A surface made largely of strands and loops, with greasy side chains scattered among polar ones, poses a chemical problem: a binder must cover the former without stranding the latter away from water. Such is the site on the Streptomyces killer toxin-like beta/gamma crystallin domain-containing protein from Catellatospora coxensis, approached here with a 93-residue minibinder. Every structure and outcome below is computed, and none comes from an assay.

Target: MGRRTSWYRSLRMTGVALAAAAVAATVVPAPAHATYVVHCETKASQIHATAGSWCFAGTGSIPVNIPQTSLVLAGDRNLLVEFSDGSSVKVNAWAIRSVCVQIFNSCVPRNTVRITRS

Starting binder: MLKLKDIYYYKDEENDEIVLVAQFTFKPDKKLPEVLIEIIYYNDGKIKYFRITYLPPNPELGNYDKEIKKEALKFLEKVEDDFKEKVEELKKQ

The predicted pose of the binder on its target:
């Protein structure tokens, strides 16, 4: 493998520059800010479950029904994941977290019922 | 054959560990569509292990698990030194 230059992108994830609000940002009408399901691409939040993985983009809160969630990757936004048992976890941007409950050396996954990207 | 698409570094904040997340495209055969495969390589300081995820899930890809695992190990061998260096860099931050 030749050296992949994409790894410097990882370093830039931790140093996100604060962009000044630009007048051009108000030119294009945008849909209401909301979190939505996308193809699993590099910057998306990822919810990994037994039946598969679901990926999300945008900002905001969305109710979901993802049984047996075991692993969460936040992607480019902070992520709040809420489970059916009333518990939740916060995952910082570009962080990965196991969301299993450990019982007798077993990962017992939880059911995700809402995620919030911010 | 796995073709590398992207590499990202994630932080496992609970274990204070850096993990490598690599995305590949994979074309299993002419009849099946090209799919995205994500491999998460964990570095616990001794032995690395990895988790393979099909994005989206596809039960027919189970027939290729052995081939994909073999390719995943080959990729880890190629990037291991760079991965270790990146972990050391990120720990200093």
């Amino acid at each position: 493998m030749g050296r992949r230059t994409s790894w410097y992108r990882s370093l830039r994830m931790t140093g996100v520059a604060l962009a000044a609000a630009a007048v051009a940002a108000t030119v294009v009408p945008a849909p209401a800010h909301a979190t939505y399901v996308v193809h699993c691409e590099t910057k998306a939040s990822q919810i990994h479950a037994t039946a598969g993985s679901w990926c999300f983009a945008g900002t905001g809160s969305i109710p979901v029904n993802i049984p047996q969630t075991s692993l969460v990757l936040a992607g480019d936004r902070n992520l709040l994941v809420e489970f059916s048992d009333g518990s939740s976890v916060k995952v910082n941007a570009w962080a990965i977290r196991s969301v299993c409950v450990q019982i007798f050396n077993s990962c017992v996954p939880r059911n995700t019922v809402r995620i919030t990207r911010s | 054959m796995l073709k590398l698409k992207d590499i990202y570094y994630y932080k496992d904040e609970e274990n204070d560990e850096i993990v490598l997340v690599a995305q590949f495209t994979f074309k299993p055969d002419k009849k099946l569509p090209e799919v995205l495969i994500e491999i998460i390589y964990y570095n616990d300081g001794k032995i690395k292990y990895f988790r393979i995820t099909y994005l989206p899930p596809n039960p027919e890809l189970g027939n290729y698990d052995k081939e994909i695992k073999k390719e995943a190990l080959k990729f880890l061998e190629k990037v291991e030194d760079d991965f270790k260096e990146k972990v050391e860099e990120l720990k200093k931050q």

Each round alters the parent, the best design so far. Residues belong to the binder unless marked as the target's.

## Round 1: Asp6Gln

Asp6Gln is expected to weaken the complex greatly. Asp6, on the first strand, rests against target Thr42. The variant yields no reliable pose, so whether length or lost charge matters is unclear.

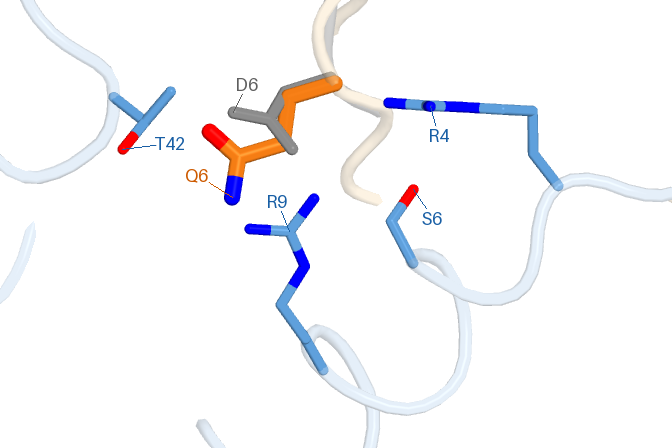
Asp6Gln overlaid on the parent's pose near target Arg4, Ser6, Arg9 and Thr42, with the old side chain gray, the new orange and target residues blue. Throughout, dashed lines are the polar contacts of just the one model drawn; the text goes by what most predictions agree on, which may be fewer bonds.

## Round 2: Gln23Lys

The predicted affinity with Gln23Lys trails the parent's by far. Gln23, on the second strand, also leans on target Thr42. With lysine the complex cannot be placed confidently; a positive charge may be unwelcome here.

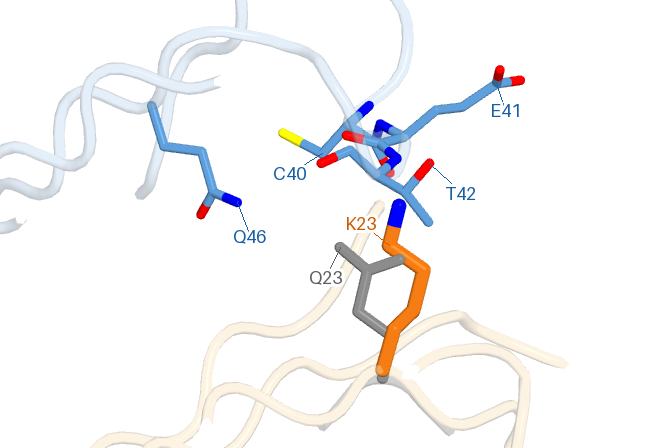
Gln23Lys overlaid on the parent's pose beside target Cys40, Glu41, Thr42 and Gln46.

## Round 3: Ile40Asn

Ile40Asn likely makes a looser binder than the parent. From the third strand, isoleucine packs against target Leu73 and Ile96, whereas asparagine only grazes target Leu71 and Ile96. A polar amide seems a poor cover for this greasy patch.

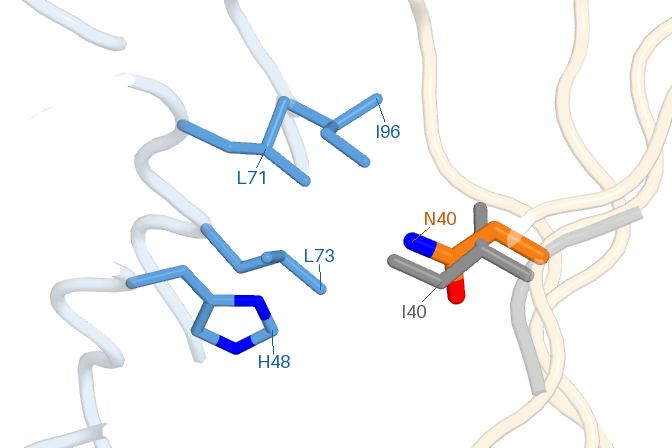
Ile40Asn among target His48, Leu71, Leu73 and Ile96.

## Round 4: Asp44Ser

Judged against the parent, Asp44Ser has a firmer modelled hold, and it is carried forward. Neither side chain at this loop position makes lasting contact with the target. The pose shifts, but the contacts leave the gain unexplained.

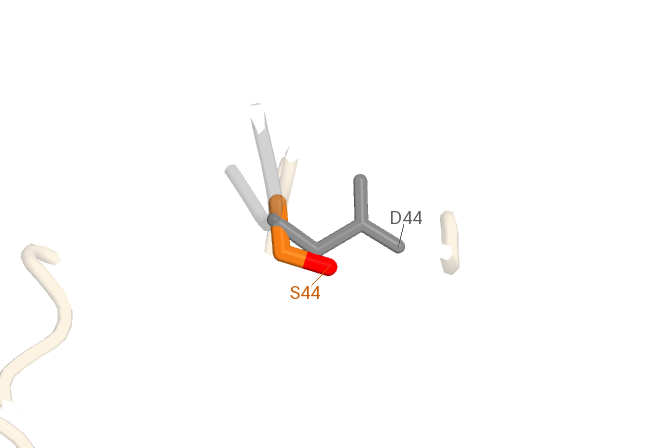
Asp44Ser, with no target residue near enough to draw.

## Round 5: Glu38Asp

The bottom line on Glu38Asp is poorer predicted binding. Both acids hydrogen-bond from the third strand to target Gln46. However, Ile40 loses target Leu73 while Leu55 picks up target Ser53, suggesting that the shorter side chain keeps its bond at a cost to nearby packing.

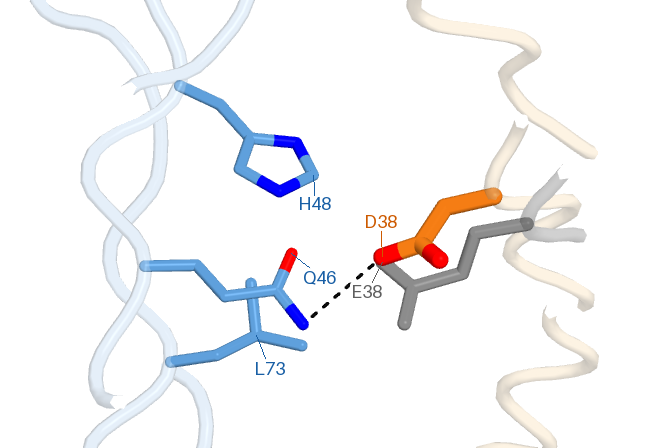
Glu38Asp with target Gln46, His48 and Leu73.

## Round 6: Tyr8Leu

Relative to the parent, Tyr8Leu probably binds about the same, so tyrosine stays. Both residues pack from the first strand onto target Thr42 and Trp94. Leucine apparently supplies enough nonpolar surface without a ring or hydroxyl.

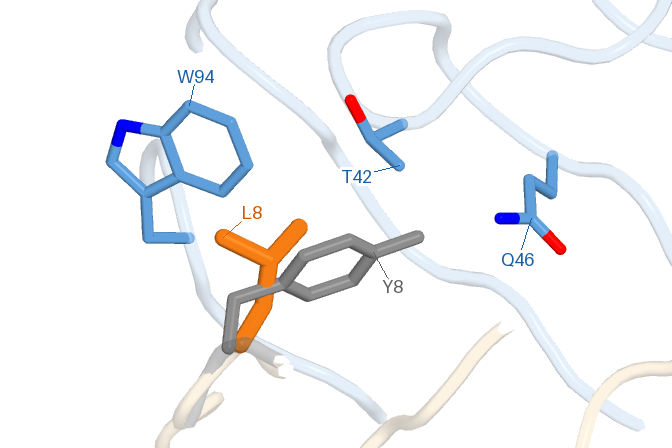
Tyr8Leu with target Thr42, Gln46 and Trp94.

## Round 7: Tyr10Thr

Tyr10Thr is expected to strengthen the complex, and it joins the parent. Tyrosine, on the first strand, spreads over target Leu73, Gly75, Trp94, Ala95 and Ile96 and hydrogen-bonds to the target's Gly75 backbone. Threonine instead bonds to the backbone of target Trp94 and touches target Ala95.

Lys11 gives up its backbone bond to target Trp94, and Val21 leaves target Leu73. In exchange, Asp6 bonds to target Thr42 and Asp12 reaches target Ile96 and Arg97. The smaller residue may let the strand settle more favorably.

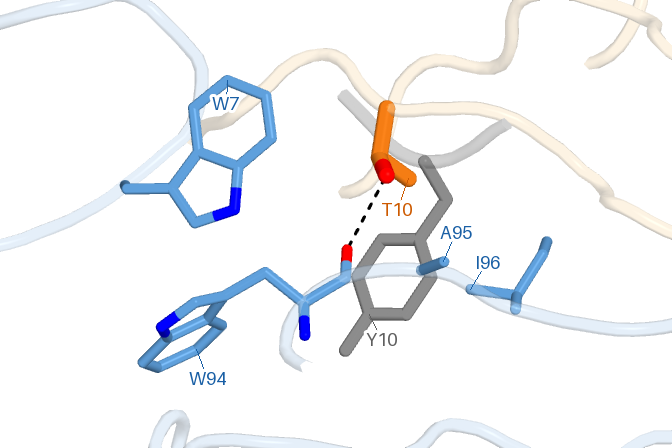
Tyr10Thr, with the old binder overlaid on the new pose, near target Trp7, Trp94, Ala95 and Ile96.

## Round 8: Val19Ala + Pro56His

Predicted affinity with Val19Ala + Pro56His falls far below the parent's. On the second strand, alanine scarcely reaches target Ile96, which valine covers. The loop histidine meets target His39, where proline has no stable contact, and Glu13 loses contacts with target Asn92. Either thinner packing or an altered loop could be responsible.

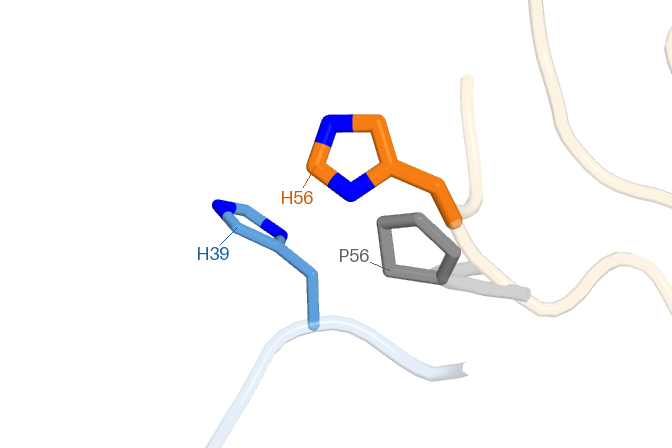
Pro56His next to target His39.

## Round 9: Glu38Ile + Lys86Asn

Glu38Ile + Lys86Asn likely makes a much looser binder, with no dependable pose. Isoleucine cannot reproduce the glutamate's hydrogen bond to target Gln46, while the helix residue Lys86 has no steady contact to lose. That casts suspicion on position 38 without isolating it.

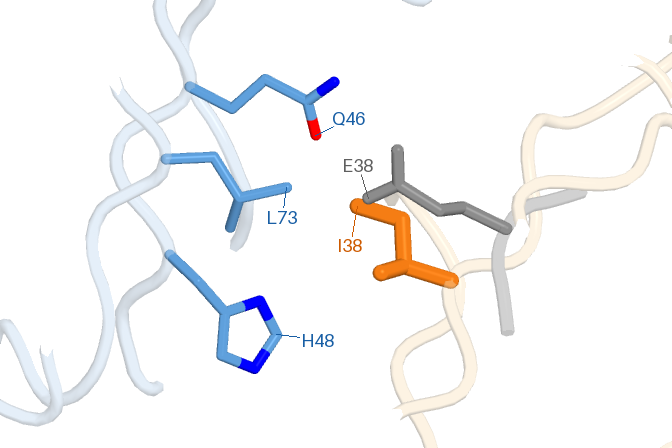
Glu38Ile near target Gln46, His48 and Leu73.

## Round 10: Ile7Asn + Tyr49Phe

With Ile7Asn + Tyr49Phe, the modelled hold is firmer than the parent's, and both swaps are kept. Position 7, on the first strand, makes no lasting target contact either way. On the fourth strand, the ring at 49 moves from target Val101 and Ile103 to target Ile103 and Phe104. Ile40 trades target Leu73 for target Leu71 and Ile96, and Ile47 leaves target Phe104. Dropping the hydroxyl plausibly suits these oily neighbors, though neither swap is tested alone.

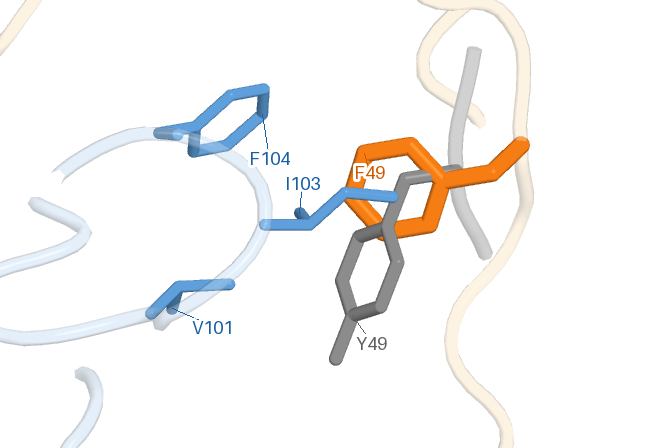
Tyr49Phe with target Val101, Ile103 and Phe104.

## Round 11: Tyr8Ala

For Tyr8Ala, the prediction is much poorer binding. Tyrosine's packing on target Thr42 and Trp94 gives way to an uncertain pose. Since leucine is tolerated in an earlier parent, this position seems to need bulk that a methyl group cannot supply.

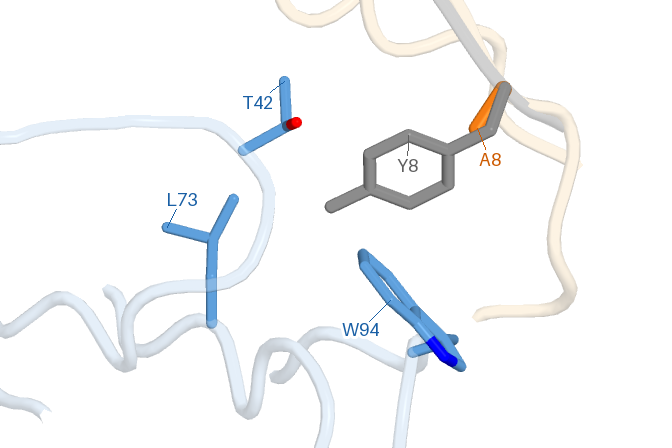
Tyr8Ala overlaid on the parent's pose near target Thr42, Leu73 and Trp94.

## Round 12: Glu38Lys

Glu38Lys probably binds far worse than the parent, and no convincing pose emerges. The swap reverses the charge and removes the carboxylate that accepts a hydrogen bond from target Gln46. Together with the aspartate and isoleucine variants, it suggests that both acceptor chemistry and reach count.

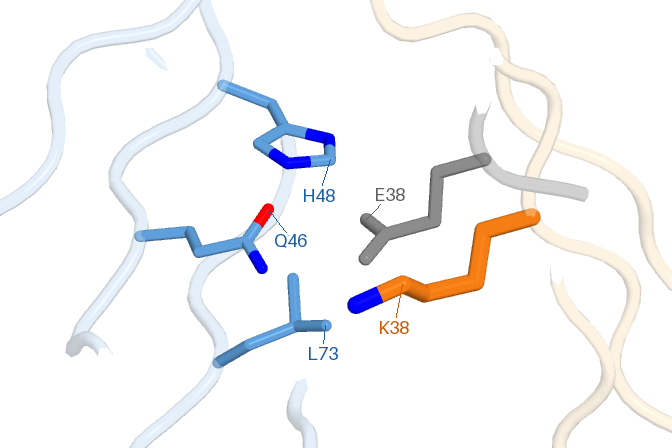
Glu38Lys near target Gln46, His48 and Leu73.

## Round 13: Ile40Met

Ile40Met is expected to weaken the complex sharply. Methionine keeps target Leu71 but loses target Ile96, the pose shifts, and Arg51 drops its hydrogen bond to target Ser70. With asparagine also faring poorly, the patch appears to favor isoleucine's branched shape as well as its greasiness.

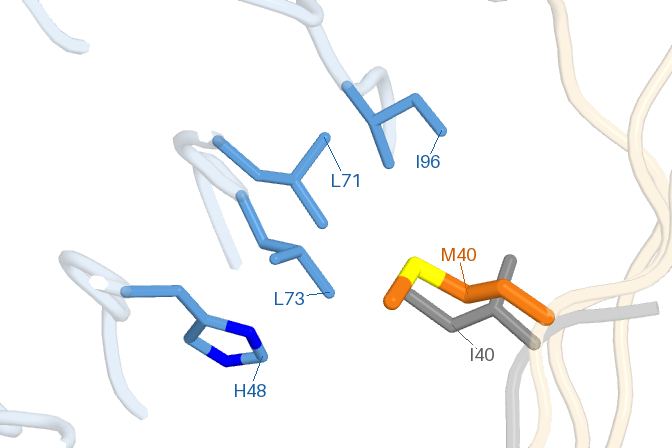
Ile40Met among target His48, Leu71, Leu73 and Ile96.

## Round 14: Thr10Val

The computed affinity with Thr10Val lags far behind the parent's. Valine is similar in size and packs more widely, on target Leu73, Trp94, Ala95 and Ile96, but lacks the hydroxyl that bonds to the target's Trp94 backbone. The pose shifts, and hydrogen bonds gained elsewhere come with Asp6 losing its packing on target Thr42 and Asp12 leaving target Ile96 and Arg97. These changes partly undo round 7, suggesting that threonine's hydroxyl positions the strand.

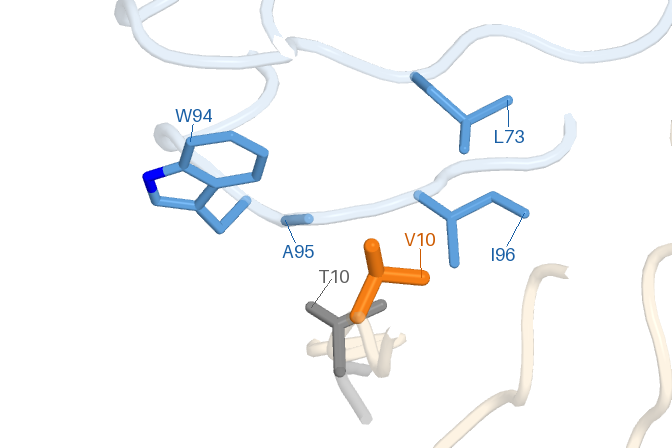
Thr10Val with target Leu73, Trp94, Ala95 and Ile96.

## Round 15: Lys11Arg

Lys11Arg likely leaves the binder neither tighter nor looser, and lysine remains. This first-strand position bonds backbone to backbone with target Ile96, which either side chain permits.

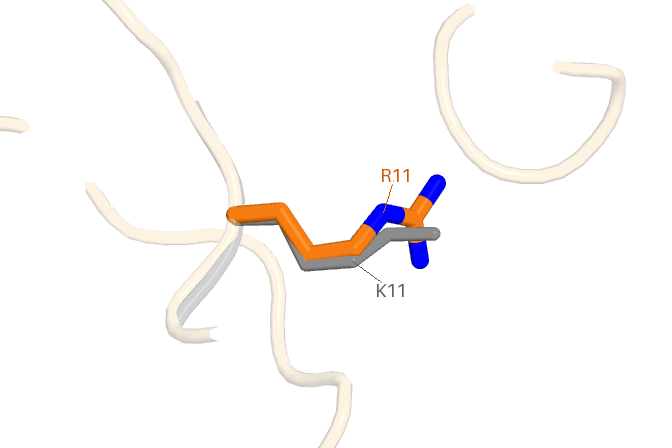
Lys11Arg, with no target residue close enough to show.

## Round 16: Asp6Ser + Leu36Phe

Against the parent, Asp6Ser + Leu36Phe has a far looser predicted hold. Serine still touches target Thr42 but loses the aspartate's hydrogen bond. On the third strand, phenylalanine extends beyond leucine's partner, target Cys40, onto target Glu41 and Thr42. Asn15 also displaces Phe49 as a contact of target Phe104. The missing bond, crowding by the ring, or both may be at fault.

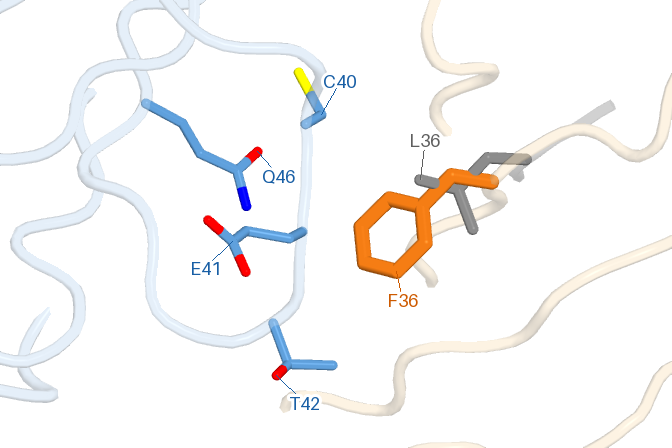
Leu36Phe beside target Cys40, Glu41, Thr42 and Gln46.

## Round 17: Glu13Gln + Tyr42Glu

The upshot of Glu13Gln + Tyr42Glu is much poorer predicted binding. In the loop, glutamine keeps the bonds to the target's backbone but loses the salt bridge to target Arg97 and the hydrogen bond to the side chain of target Asn92. On the third strand, glutamate abandons tyrosine's packing on target Phe104. The pose shifts, taking Ile47 and Phe49 off target Ile103. Either swap could account for the decline.

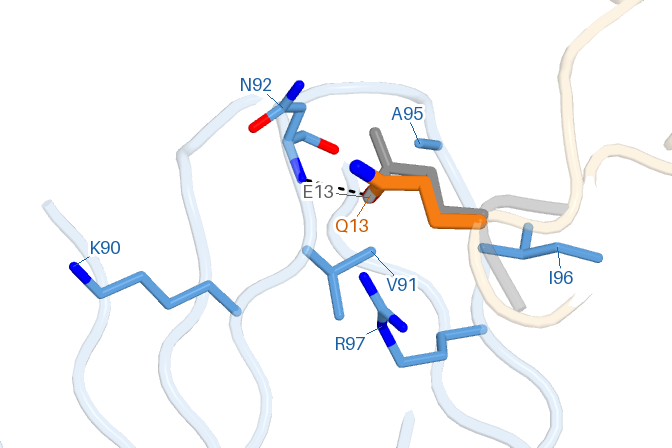
Glu13Gln with target Lys90, Val91, Asn92, Ala95, Ile96 and Arg97.

## Round 18: Leu36Ile

Leu36Ile probably binds about as well as the parent, which is retained. Isoleucine loses touch with target Cys40 and Ile40 leaves target Leu71, while Glu38 gains a hydrogen bond to target His48. These changes may offset each other.

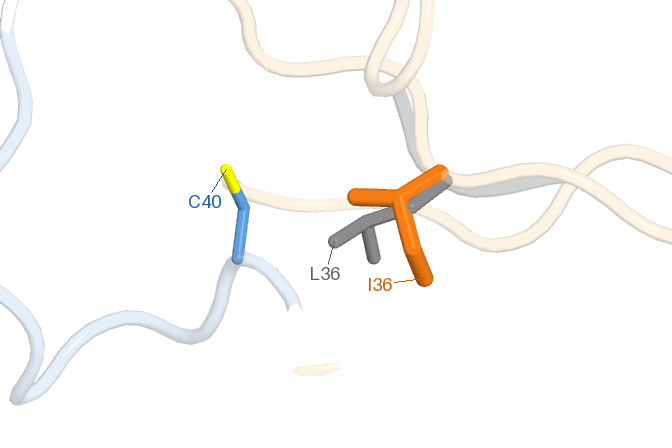
Leu36Ile near target Cys40.

## What this target wants

The best design carries Ile7Asn + Tyr10Thr + Asp44Ser + Tyr49Phe. Its interface is modelled with confidence, and it is predicted to bind far better than the starting binder.

Final binder: MLKLKDNYYTKDEENDEIVLVAQFTFKPDKKLPEVLIEIIYYNSGKIKFFRITYLPPNPELGNYDKEIKKEALKFLEKVEDDFKEKVEELKKQ

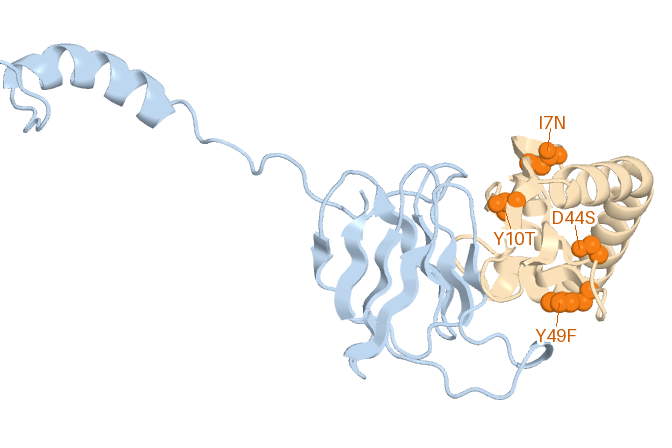
The final complex, with the target pale blue, the binder pale orange and side chains that differ from the start as orange spheres.

The predictions favor a first strand and loop fastened to the target's Trp94 to Ser98 stretch. Position 10 wants threonine's small hydroxyl-bearing side chain, position 11 contributes its backbone, and Asp12, Glu13 and Glu14 follow, the glutamates forming salt bridges with target Arg97. Around target Thr42, the models prefer Asp6, Gln23 and a sizeable residue at 8, either tyrosine or leucine. Position 38 wants a full-length glutamate for target Gln46.

Nonpolar packing completes the modelled interface. Ile40 covers target Leu71 and Ile96, helped at the latter by Val19, while Tyr42, Ile47 and Phe49 gather around target Ile103 and Phe104. Most of these are supported only by their contacts or by paired swaps.

The predictions discourage lysine at 23 or 38, a shortened acid at 38, glutamine at 6, alanine at 8, valine at 10, and asparagine or methionine at 40. Above all, they favor well-placed polar groups and matching shapes over simply touching more of the target.